# Nanobody variants against 6-carboxy-5,6,7,8-tetrahydropterin synthase

The target is the enzyme 6-carboxy-5,6,7,8-tetrahydropterin synthase. Its site is mostly helical, combining aromatic residues with acidic side chains, histidines and prolines. The binder is a nanobody (VHH). All structures and effects on binding described here are computed predictions, not laboratory measurements.

Target sequence: MSDNVPTVGLPPGSFTIGKSFSFEAGHQLPGLPIGHKCARGHGHSYRVEVILTCGTLAPPGFVTDFGDLSPFKDFIDEHLDHRNLHEVLPVEPTAELIAQYLAGWFLQHLEPALPGRLMAVCVYETATSWARFDVVRNA

Starting nanobody: EVQLVESGGGLVQPGGSLTLSCAASGFTFSSRMMAWYRQAPGKKRELVAFIFRKGKAYYMDSVKGRFTISRDNAKNSVYLQMNSLRAEDTAVYYCAADKLRVLSSSWGQGTLVTVSS

In silico complex, binder last:
Amino acid sequence: MSDNVPTVGLPPGSFTIGKSFSFEAGHQLPGLPIGHKCARGHGHSYRVEVILTCGTLAPPGFVTDFGDLSPFKDFIDEHLDHRNLHEVLPVEPTAELIAQYLAGWFLQHLEPALPGRLMAVCVYETATSWARFDVVRNA
Amino acid sequence: EVQLVESGGGLVQPGGSLTLSCAASGFTFSSRMMAWYRQAPGKKRELVAFIFRKGKAYYMDSVKGRFTISRDNAKNSVYLQMNSLRAEDTAVYYCAADKLRVLSSSWGQGTLVTVSS
């Protein structure tokens, strides 16, 4: 009875899940005007949200088990948290490029082991300022 | 210039063992996540295992319990100990670093592992 048994009367549709991770990091952007907030190497509280989907739910009814996302959390904790992002990322540490970089990492290192597929990564530099990178899959 | 040179491949019987090595140069090895990939004939290159800068390691399900990834930051080297080898482990094995957004065009020669009775 556990193989995604259809329930009579439920609507057709698709499933999307999300999970957020946070880290503290700084960046020092050379060339910024004196007095600019980031000129002195200020830190940010980042939130990273990964958004996944699937074609068919995996037993017992998951896009992906949230616990199976832990390698992504561990990467963030080991390589980004409490670090200077200019030193540890191969890209300028804008929210846009951080989102794109993290999407690339996820696709390369984690997604092949998951039943779900990454749709997007969202990076929040503040509670209200965010960038979203949407994964494009060509036919 | 970044260089990653794989070695240690060969012909081995099922159930056998091999140790692969990857010597790295041209970047700060100790700060980077390292990984092993493999590509079997007619198949896409797939991730095998990866290891964070402080040594925490992760494995794809197909190799978990049989393979061990390790690193020696003093020697700028990453290793893959492969035990209990199976025919489906036959592939060219490649190492990679997280600093490189590894485009398919930047892969090296790799090291061939053939598991055959």
């Amino acid at each position: 009875m556990s193989d995604n048994v259809p329930t009579v009367g439920l609507p057709p549709g698709s499933f999307t899940i999300g999970k957020s991770f946070s880290f503290e990091a700084g960046h020092q952007l050379p060339g910024l005007p004196i007095g600019h907030k980031c000129a002195r190497g200020h830190g940010h509280s980042y939130r990273v949200e990964v958004i996944l989907t699937c074609g068919t739910l995996a037993p017992p009814g998951f896009v992906t088990d949230f616990g199976d996302l832990s390698p992504f959390k561990d990467f963030i904790d080991e390589h980004l948290d409490h670090r200077n992002l200019h030193e540890v990322l191969p890209v300028e540490p804008t929210a846009e490029l951080i989102a794109q970089y993290l999407a690339g990492w996820f696709l390369q290192h984690l997604e092949p082991a998951l039943p779900g597929r990454l749709m997007a990564v969202c990076v929040y530099e503040t509670a209200t300022s965010w960038a979203r990178f949407d994964v494009v899959r060509n036919a | 210039e970044v260089q990653l040179v794989e070695s240690g491949g060969g012909l081995v019987q099922p159930g056998g063992s091999l140790t692969l090595s990857c010597a790295a140069s041209g970047f700060t090895f100790s700060s980077r996540m390292m990984a092993w990939y493999r590509q079997a004939p007619g198949k896409k290159r797939e991730l095998v295992a990866f290891i964070f800068r402080k040594g925490k390691a992760y494995y794809m399900d197909s190799v978990k319990g049989r393979f061990t990834i390790s690193r020696d930051n003093a020697k700028n080297s990453v290793y893959l100990q492969m035990n209990s080898l199976r025919a489906e482990d036959t592939a060219v094995y490649y190492c990679a670093a997280d600093k490189l957004r590894v485009l398919s065009s930047s892969w090296g020669q790799g090291t061939l592992v053939t598991v055959s009775s």

Numbering is sequential along each chain and follows no antibody scheme. Each trial alters the best design so far, called the parent, and is compared with it.

## CDR1 at the edge of the site

Trial 1 makes R32Y on the binder, and predicted affinity increases relative to the parent. Both arginine and tyrosine at this CDR1 position only graze target His79, so direct contact does not explain the gain. Elsewhere, binder Lys56 settles against target Asp74, and binder Asp98 and Lys99 gain hydrogen bonds to target Tyr101 and the Glu87 backbone, respectively. The change is carried forward.

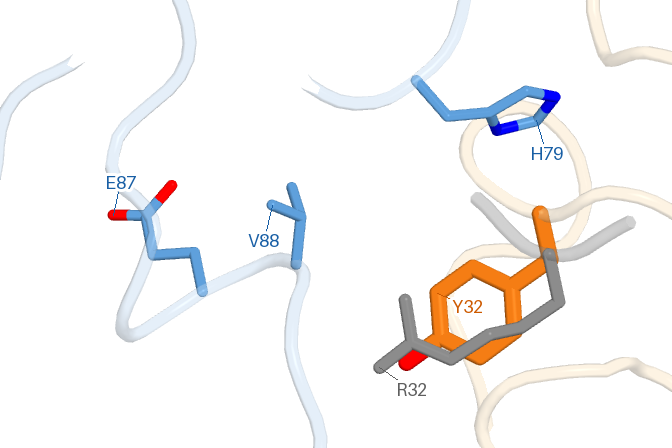
R32Y near target His79, Glu87 and Val88, with the old side chain in gray, the new one in orange and target residues in blue. Each close-up shows one of several predicted models, with close polar atoms joined by dashes; the discussion ignores those that don't recur across predictions.

## The CDR2 and CDR3 contacts

In trial 2, the predicted binding outcome for K56Y+L103V is a large loss against the parent. Lys56 in CDR2 forms a salt bridge with target Asp74 in the parent, and Leu103 in CDR3 rests on target Pro90. The variant cannot be placed reliably on the target. Losing the charge pair or shortening the hydrophobic side chain could each be responsible, and neither change is kept.

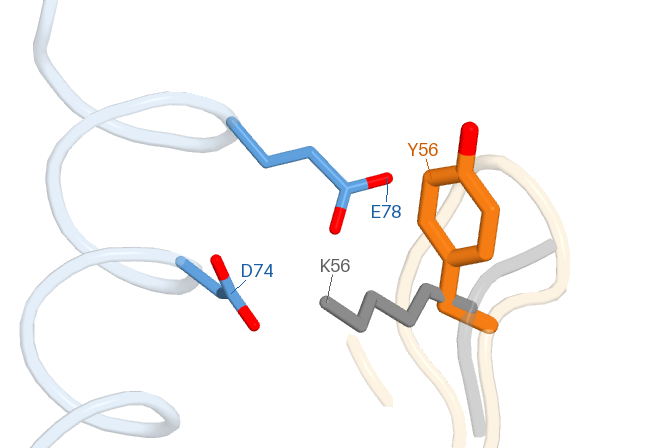
K56Y beside target Asp74 and Glu78.

Adding R53Q+K56D to the binder in trial 3 is expected to make binding much weaker. In the parent, CDR2 residue Arg53 lies against target His79 and hydrogen bonds to it through the binder backbone. The variant yields no dependable complex. Binder Asp56 would put a negative charge beside target Asp74, and both variants that remove Lys56 fare badly, although neither isolates that change. The parent stands.

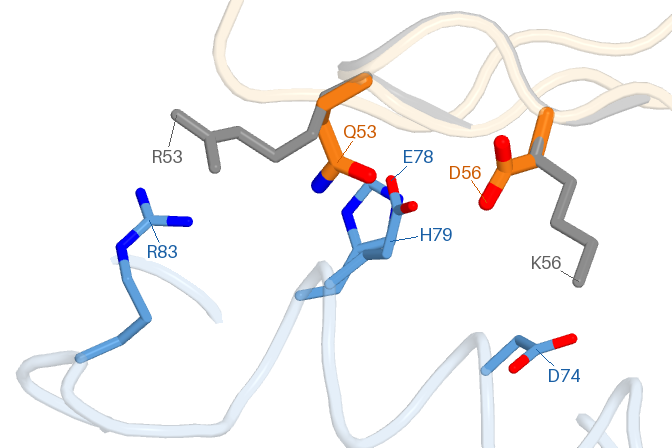
R53Q+K56D laid onto the parent's pose, with target Asp74, Glu78, His79 and Arg83.

Introduced into the parent in trial 4, D98S produces a large loss in modelled binding. Asp98 in CDR3 hydrogen bonds to target Tyr101 and His109. Serine is shorter and uncharged, so it probably cannot bridge these partners, though the variant's placement is too uncertain to show this. Asp98 is retained.

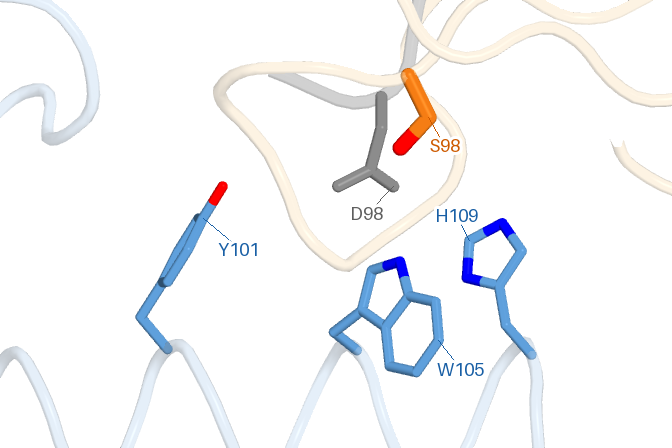
D98S with target Tyr101, Trp105 and His109.

Trial 5 makes F52L, and predicted affinity rises above that of the parent. Phe52 in CDR2 sits among target Asp74, Phe75, Glu78, His79 and Trp105. Leucine keeps all of these neighbours except Trp105, while binder Arg53 gains contact with target Glu78. A smaller, more flexible hydrophobic side chain may let the loop sit more comfortably against the helix. Leu52 is carried forward.

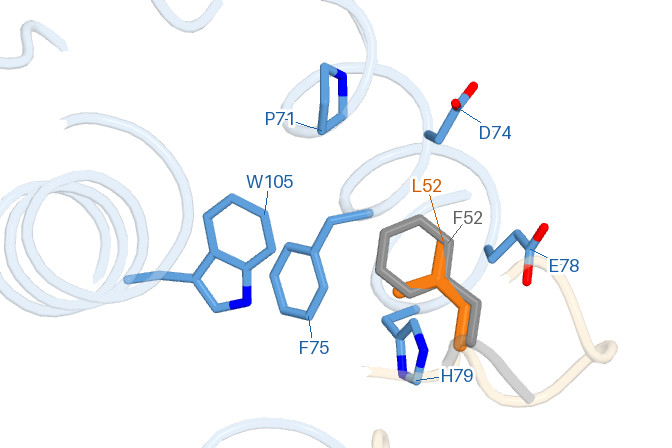
F52L among target Pro71, Asp74, Phe75, Glu78, His79 and Trp105.

In trial 6, the computed outcome for R101H, compared with the parent, is a wash. Arg101 in CDR3 only brushes target Gln108 in this parent, and histidine makes no persistent contact. The long, charged side chain appears to contribute little here, and the parent stays as it is.

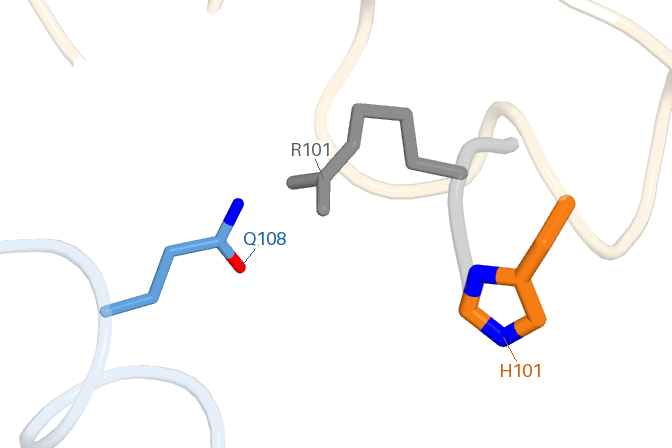
R101H near target Gln108.

## Around target Pro71, Asp74 and His79

Adding Y58T in trial 7 is predicted to weaken binding greatly. Tyr58 in CDR2 covers target Pro71 and Asp74 and hydrogen bonds to the latter, whereas threonine reaches only Pro71. Binder Val102 and Leu103 also leave target Pro90. New contacts, including a hydrogen bond from binder Tyr37 to target His109, do not appear to compensate. The loss could reflect the missing ring, its hydrogen bond or both, and the change is dropped.

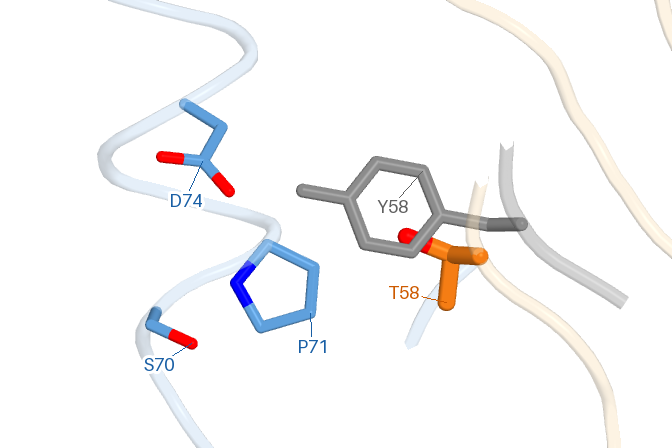
Y58T beside target Ser70, Pro71 and Asp74.

Placed in the parent in trial 8, R53W produces a large loss in predicted binding. Binder Arg53 lies close to target Arg83, so removing its charge might seem helpful. Tryptophan still touches target Glu78 and His79, but the backbone hydrogen bond to His79 gives way to a bond with the Glu78 backbone.

Binder Met33, Leu52 and Asp98 also lose their respective contacts with target Phe75, His79 and Tyr101, while binder Met60 meets target Pro112 and Ala113. The bulky indole probably disturbs the fit across the site, and Arg53 stays.

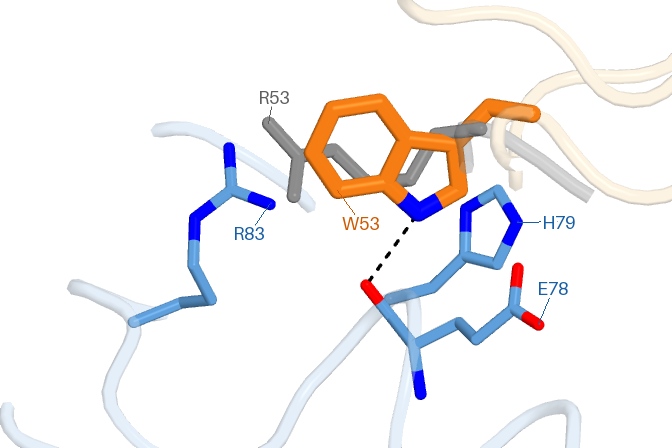
R53W with target Glu78, His79 and Arg83.

Trial 9 makes Y32D+Y58F, and computed affinity increases relative to the parent. Binder Asp32, like the tyrosine it replaces, only skims target His79. Binder Phe58 keeps the packing against target Pro71 and Asp74 without the hydrogen bond. Taken with Y58T, this suggests that the ring matters more than the hydroxyl. The gain cannot be assigned to either change alone, and both are carried forward.

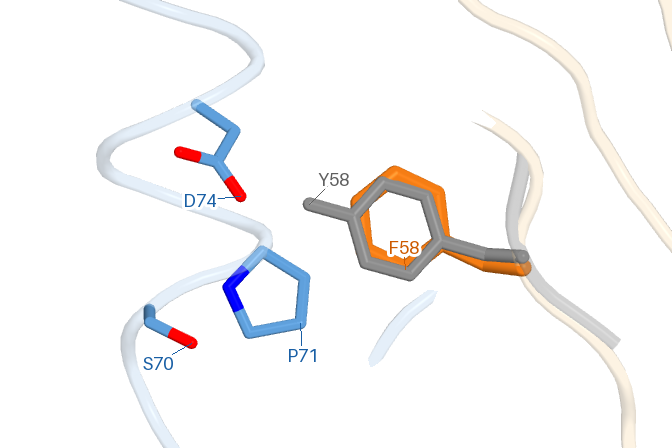
Y58F beside target Ser70, Pro71 and Asp74.

## Target Pro90 and the aromatic patch

In trial 10, the predicted outcome for K99D is a large loss against the parent. Lys99 in CDR3 hydrogen bonds to the backbone of target Glu87 and lies along Pro90, whereas aspartate holds no stable contact. The binder shifts, gaining some contacts but losing those of its Met33, Tyr37 and Leu52 side chains packed against target Phe75, Gln108 and His79, respectively. A short carboxylate is plausibly a poor match for a nonpolar proline near an acidic residue. The change is dropped.

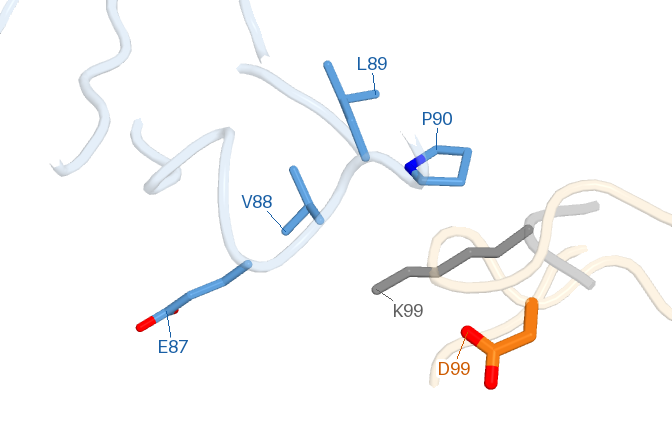
K99D near target Glu87, Val88, Leu89 and Pro90.

Adding F50L+D98A in trial 11 is expected to make binding far weaker. Phe50 in CDR2 presses against target Trp105 and His109, but leucine hardly reaches Trp105. Binder Ala98 cannot form the side-chain hydrogen bond to target Tyr101, although the backbone of binder Lys99 picks one up. Framework residue Tyr37 also loses its hold on target Gln108, and binder Met33 leaves His109. The result agrees with D98S, but the share due to each change is unknown. Neither is kept.

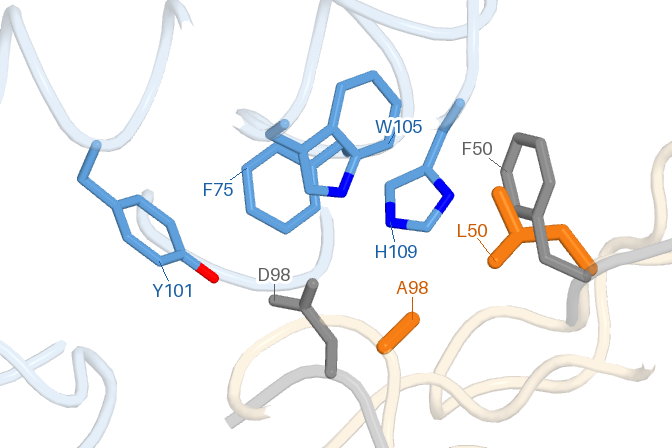
F50L+D98A with target Phe75, Tyr101, Trp105 and His109.

Introduced into the parent in trial 12, D32Y+M33A produces a large loss in computed binding. In the parent's CDR1, Met33 nestles among target Phe75, Trp105 and His109, while Asp32 is peripheral. The variant has no well-defined position on the target. Because earlier parents tolerate Tyr32, removing methionine from the aromatic patch is the likelier cause, though M33A is not tested alone. The parent is unchanged.

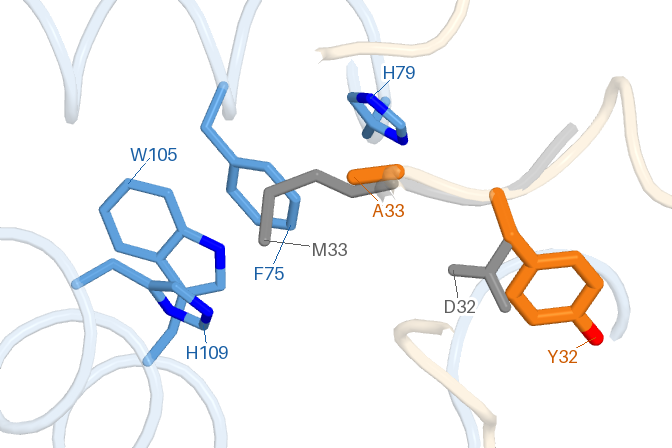
D32Y+M33A laid onto the parent's pose, with target Phe75, His79, Trp105 and His109.

## CDR2 along the Asp74 to His79 helix

Trial 13 makes K54W, and predicted affinity falls far below that of the parent. Binder Lys54 lies against target Glu78 and hydrogen bonds to it through its own backbone. No reliable complex emerges with tryptophan. A flexible, positive side chain presumably suits this acidic stretch better than a bulky ring, and Lys54 is retained.

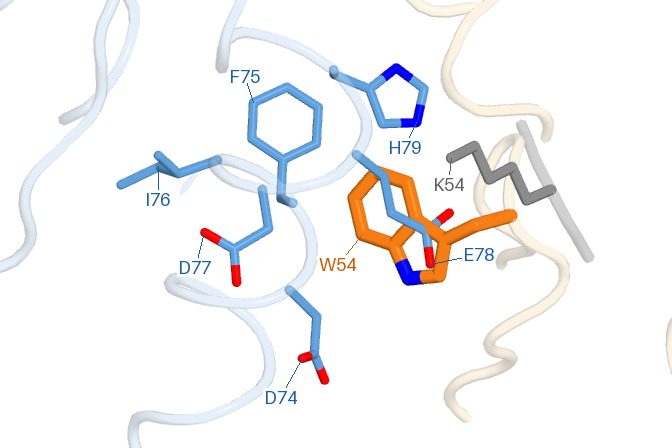
K54W laid onto the parent's pose, along target Asp74 to His79.

In trial 14, the modelled binding outcome for L52N is a large loss relative to the parent. Binder Leu52 contacts target Asp74, Phe75, Glu78 and His79, while the variant's contacts cannot be established. Asparagine is similar in size but polar, so the position probably needs a hydrophobic surface against Phe75. The change is dropped.

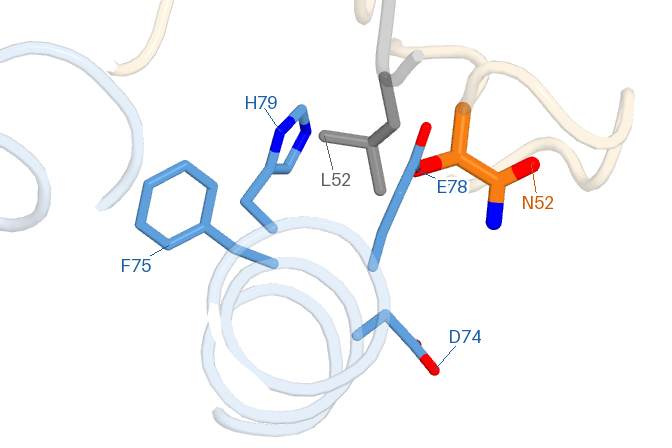
L52N among target Asp74, Phe75, Glu78 and His79.

Adding L52I in trial 15 is predicted to make binding much weaker. The variant cannot be positioned with confidence, so no new contacts are available to explain the result. Isoleucine is hydrophobic, but it branches closer to the backbone than leucine or phenylalanine. Shape therefore seems to matter as well as polarity, and Leu52 stays.

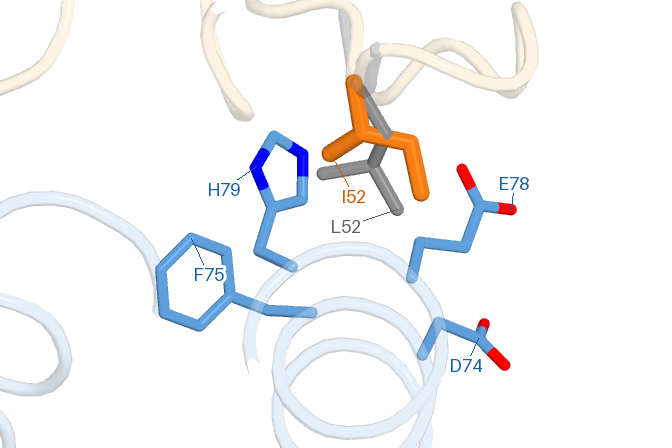
L52I laid onto the parent's pose, with target Asp74, Phe75, Glu78 and His79.

## CDR3 beside target Glu87

Introduced into the parent in trial 16, K99V produces essentially no net change in predicted binding. Valine gives up the hydrogen bond to the target Glu87 backbone but keeps the contact with Pro90. Alongside K99D, this suggests that nonpolar contact is sufficient here and a positive charge is optional. The parent keeps Lys99.

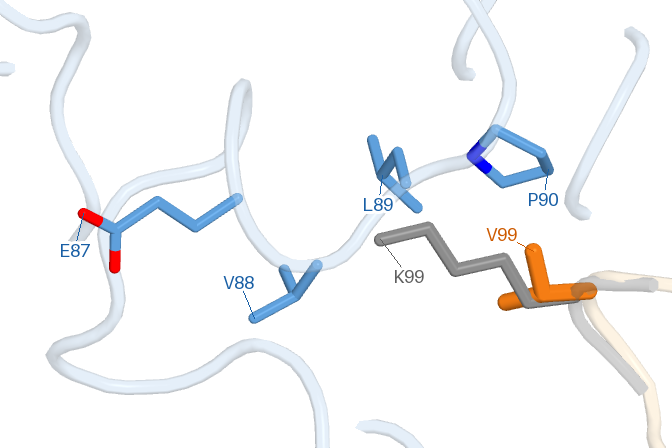
K99V near target Glu87, Val88, Leu89 and Pro90.

## The whole interface

The best design carries R32D+F52L+Y58F relative to the start. It is predicted to bind far better than the starting nanobody, and its interface is modelled with confidence.

Best sequence: EVQLVESGGGLVQPGGSLTLSCAASGFTFSSDMMAWYRQAPGKKRELVAFILRKGKAFYMDSVKGRFTISRDNAKNSVYLQMNSLRAEDTAVYYCAADKLRVLSSSWGQGTLVTVSS

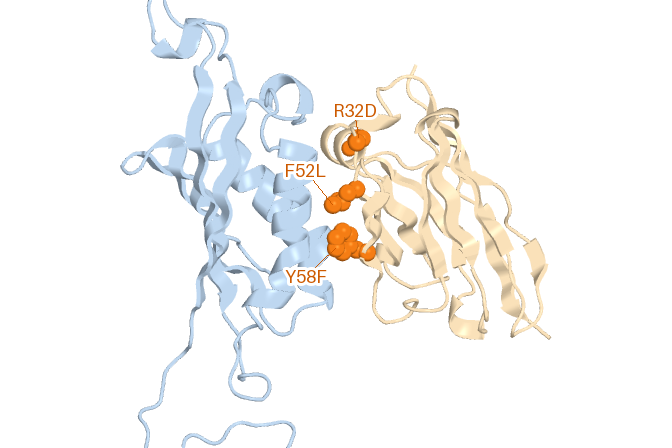
The final complex, with the target in pale blue, the binder in pale orange and the side chains that differ from the start as orange spheres.

The predictions favor a binder with a closely fitted hydrophobic centre. Leucine is the best residue tried at position 52, and position 58 calls for an aromatic ring over target Pro71 and Asp74. Binder Met33 and Phe50 cover target Trp105 and His109, although the evidence for keeping them comes from paired changes.

Around this centre, the predictions favor binder Arg53 and Lys54 along target Glu78 and His79, binder Asp98 bonded to target Tyr101, and probably binder Lys56 paired with target Asp74. Position 99 accepts lysine or valine against target Pro90. Positions 32 and 101 are more permissive, though the better designs lack arginine at 32.

The predictions disfavor tryptophan at binder positions 53 and 54, asparagine or isoleucine at 52, and a negative charge at 99 and probably 56. They also argue against smaller side chains at 58 and 98 and, less certainly, at 33 and 50.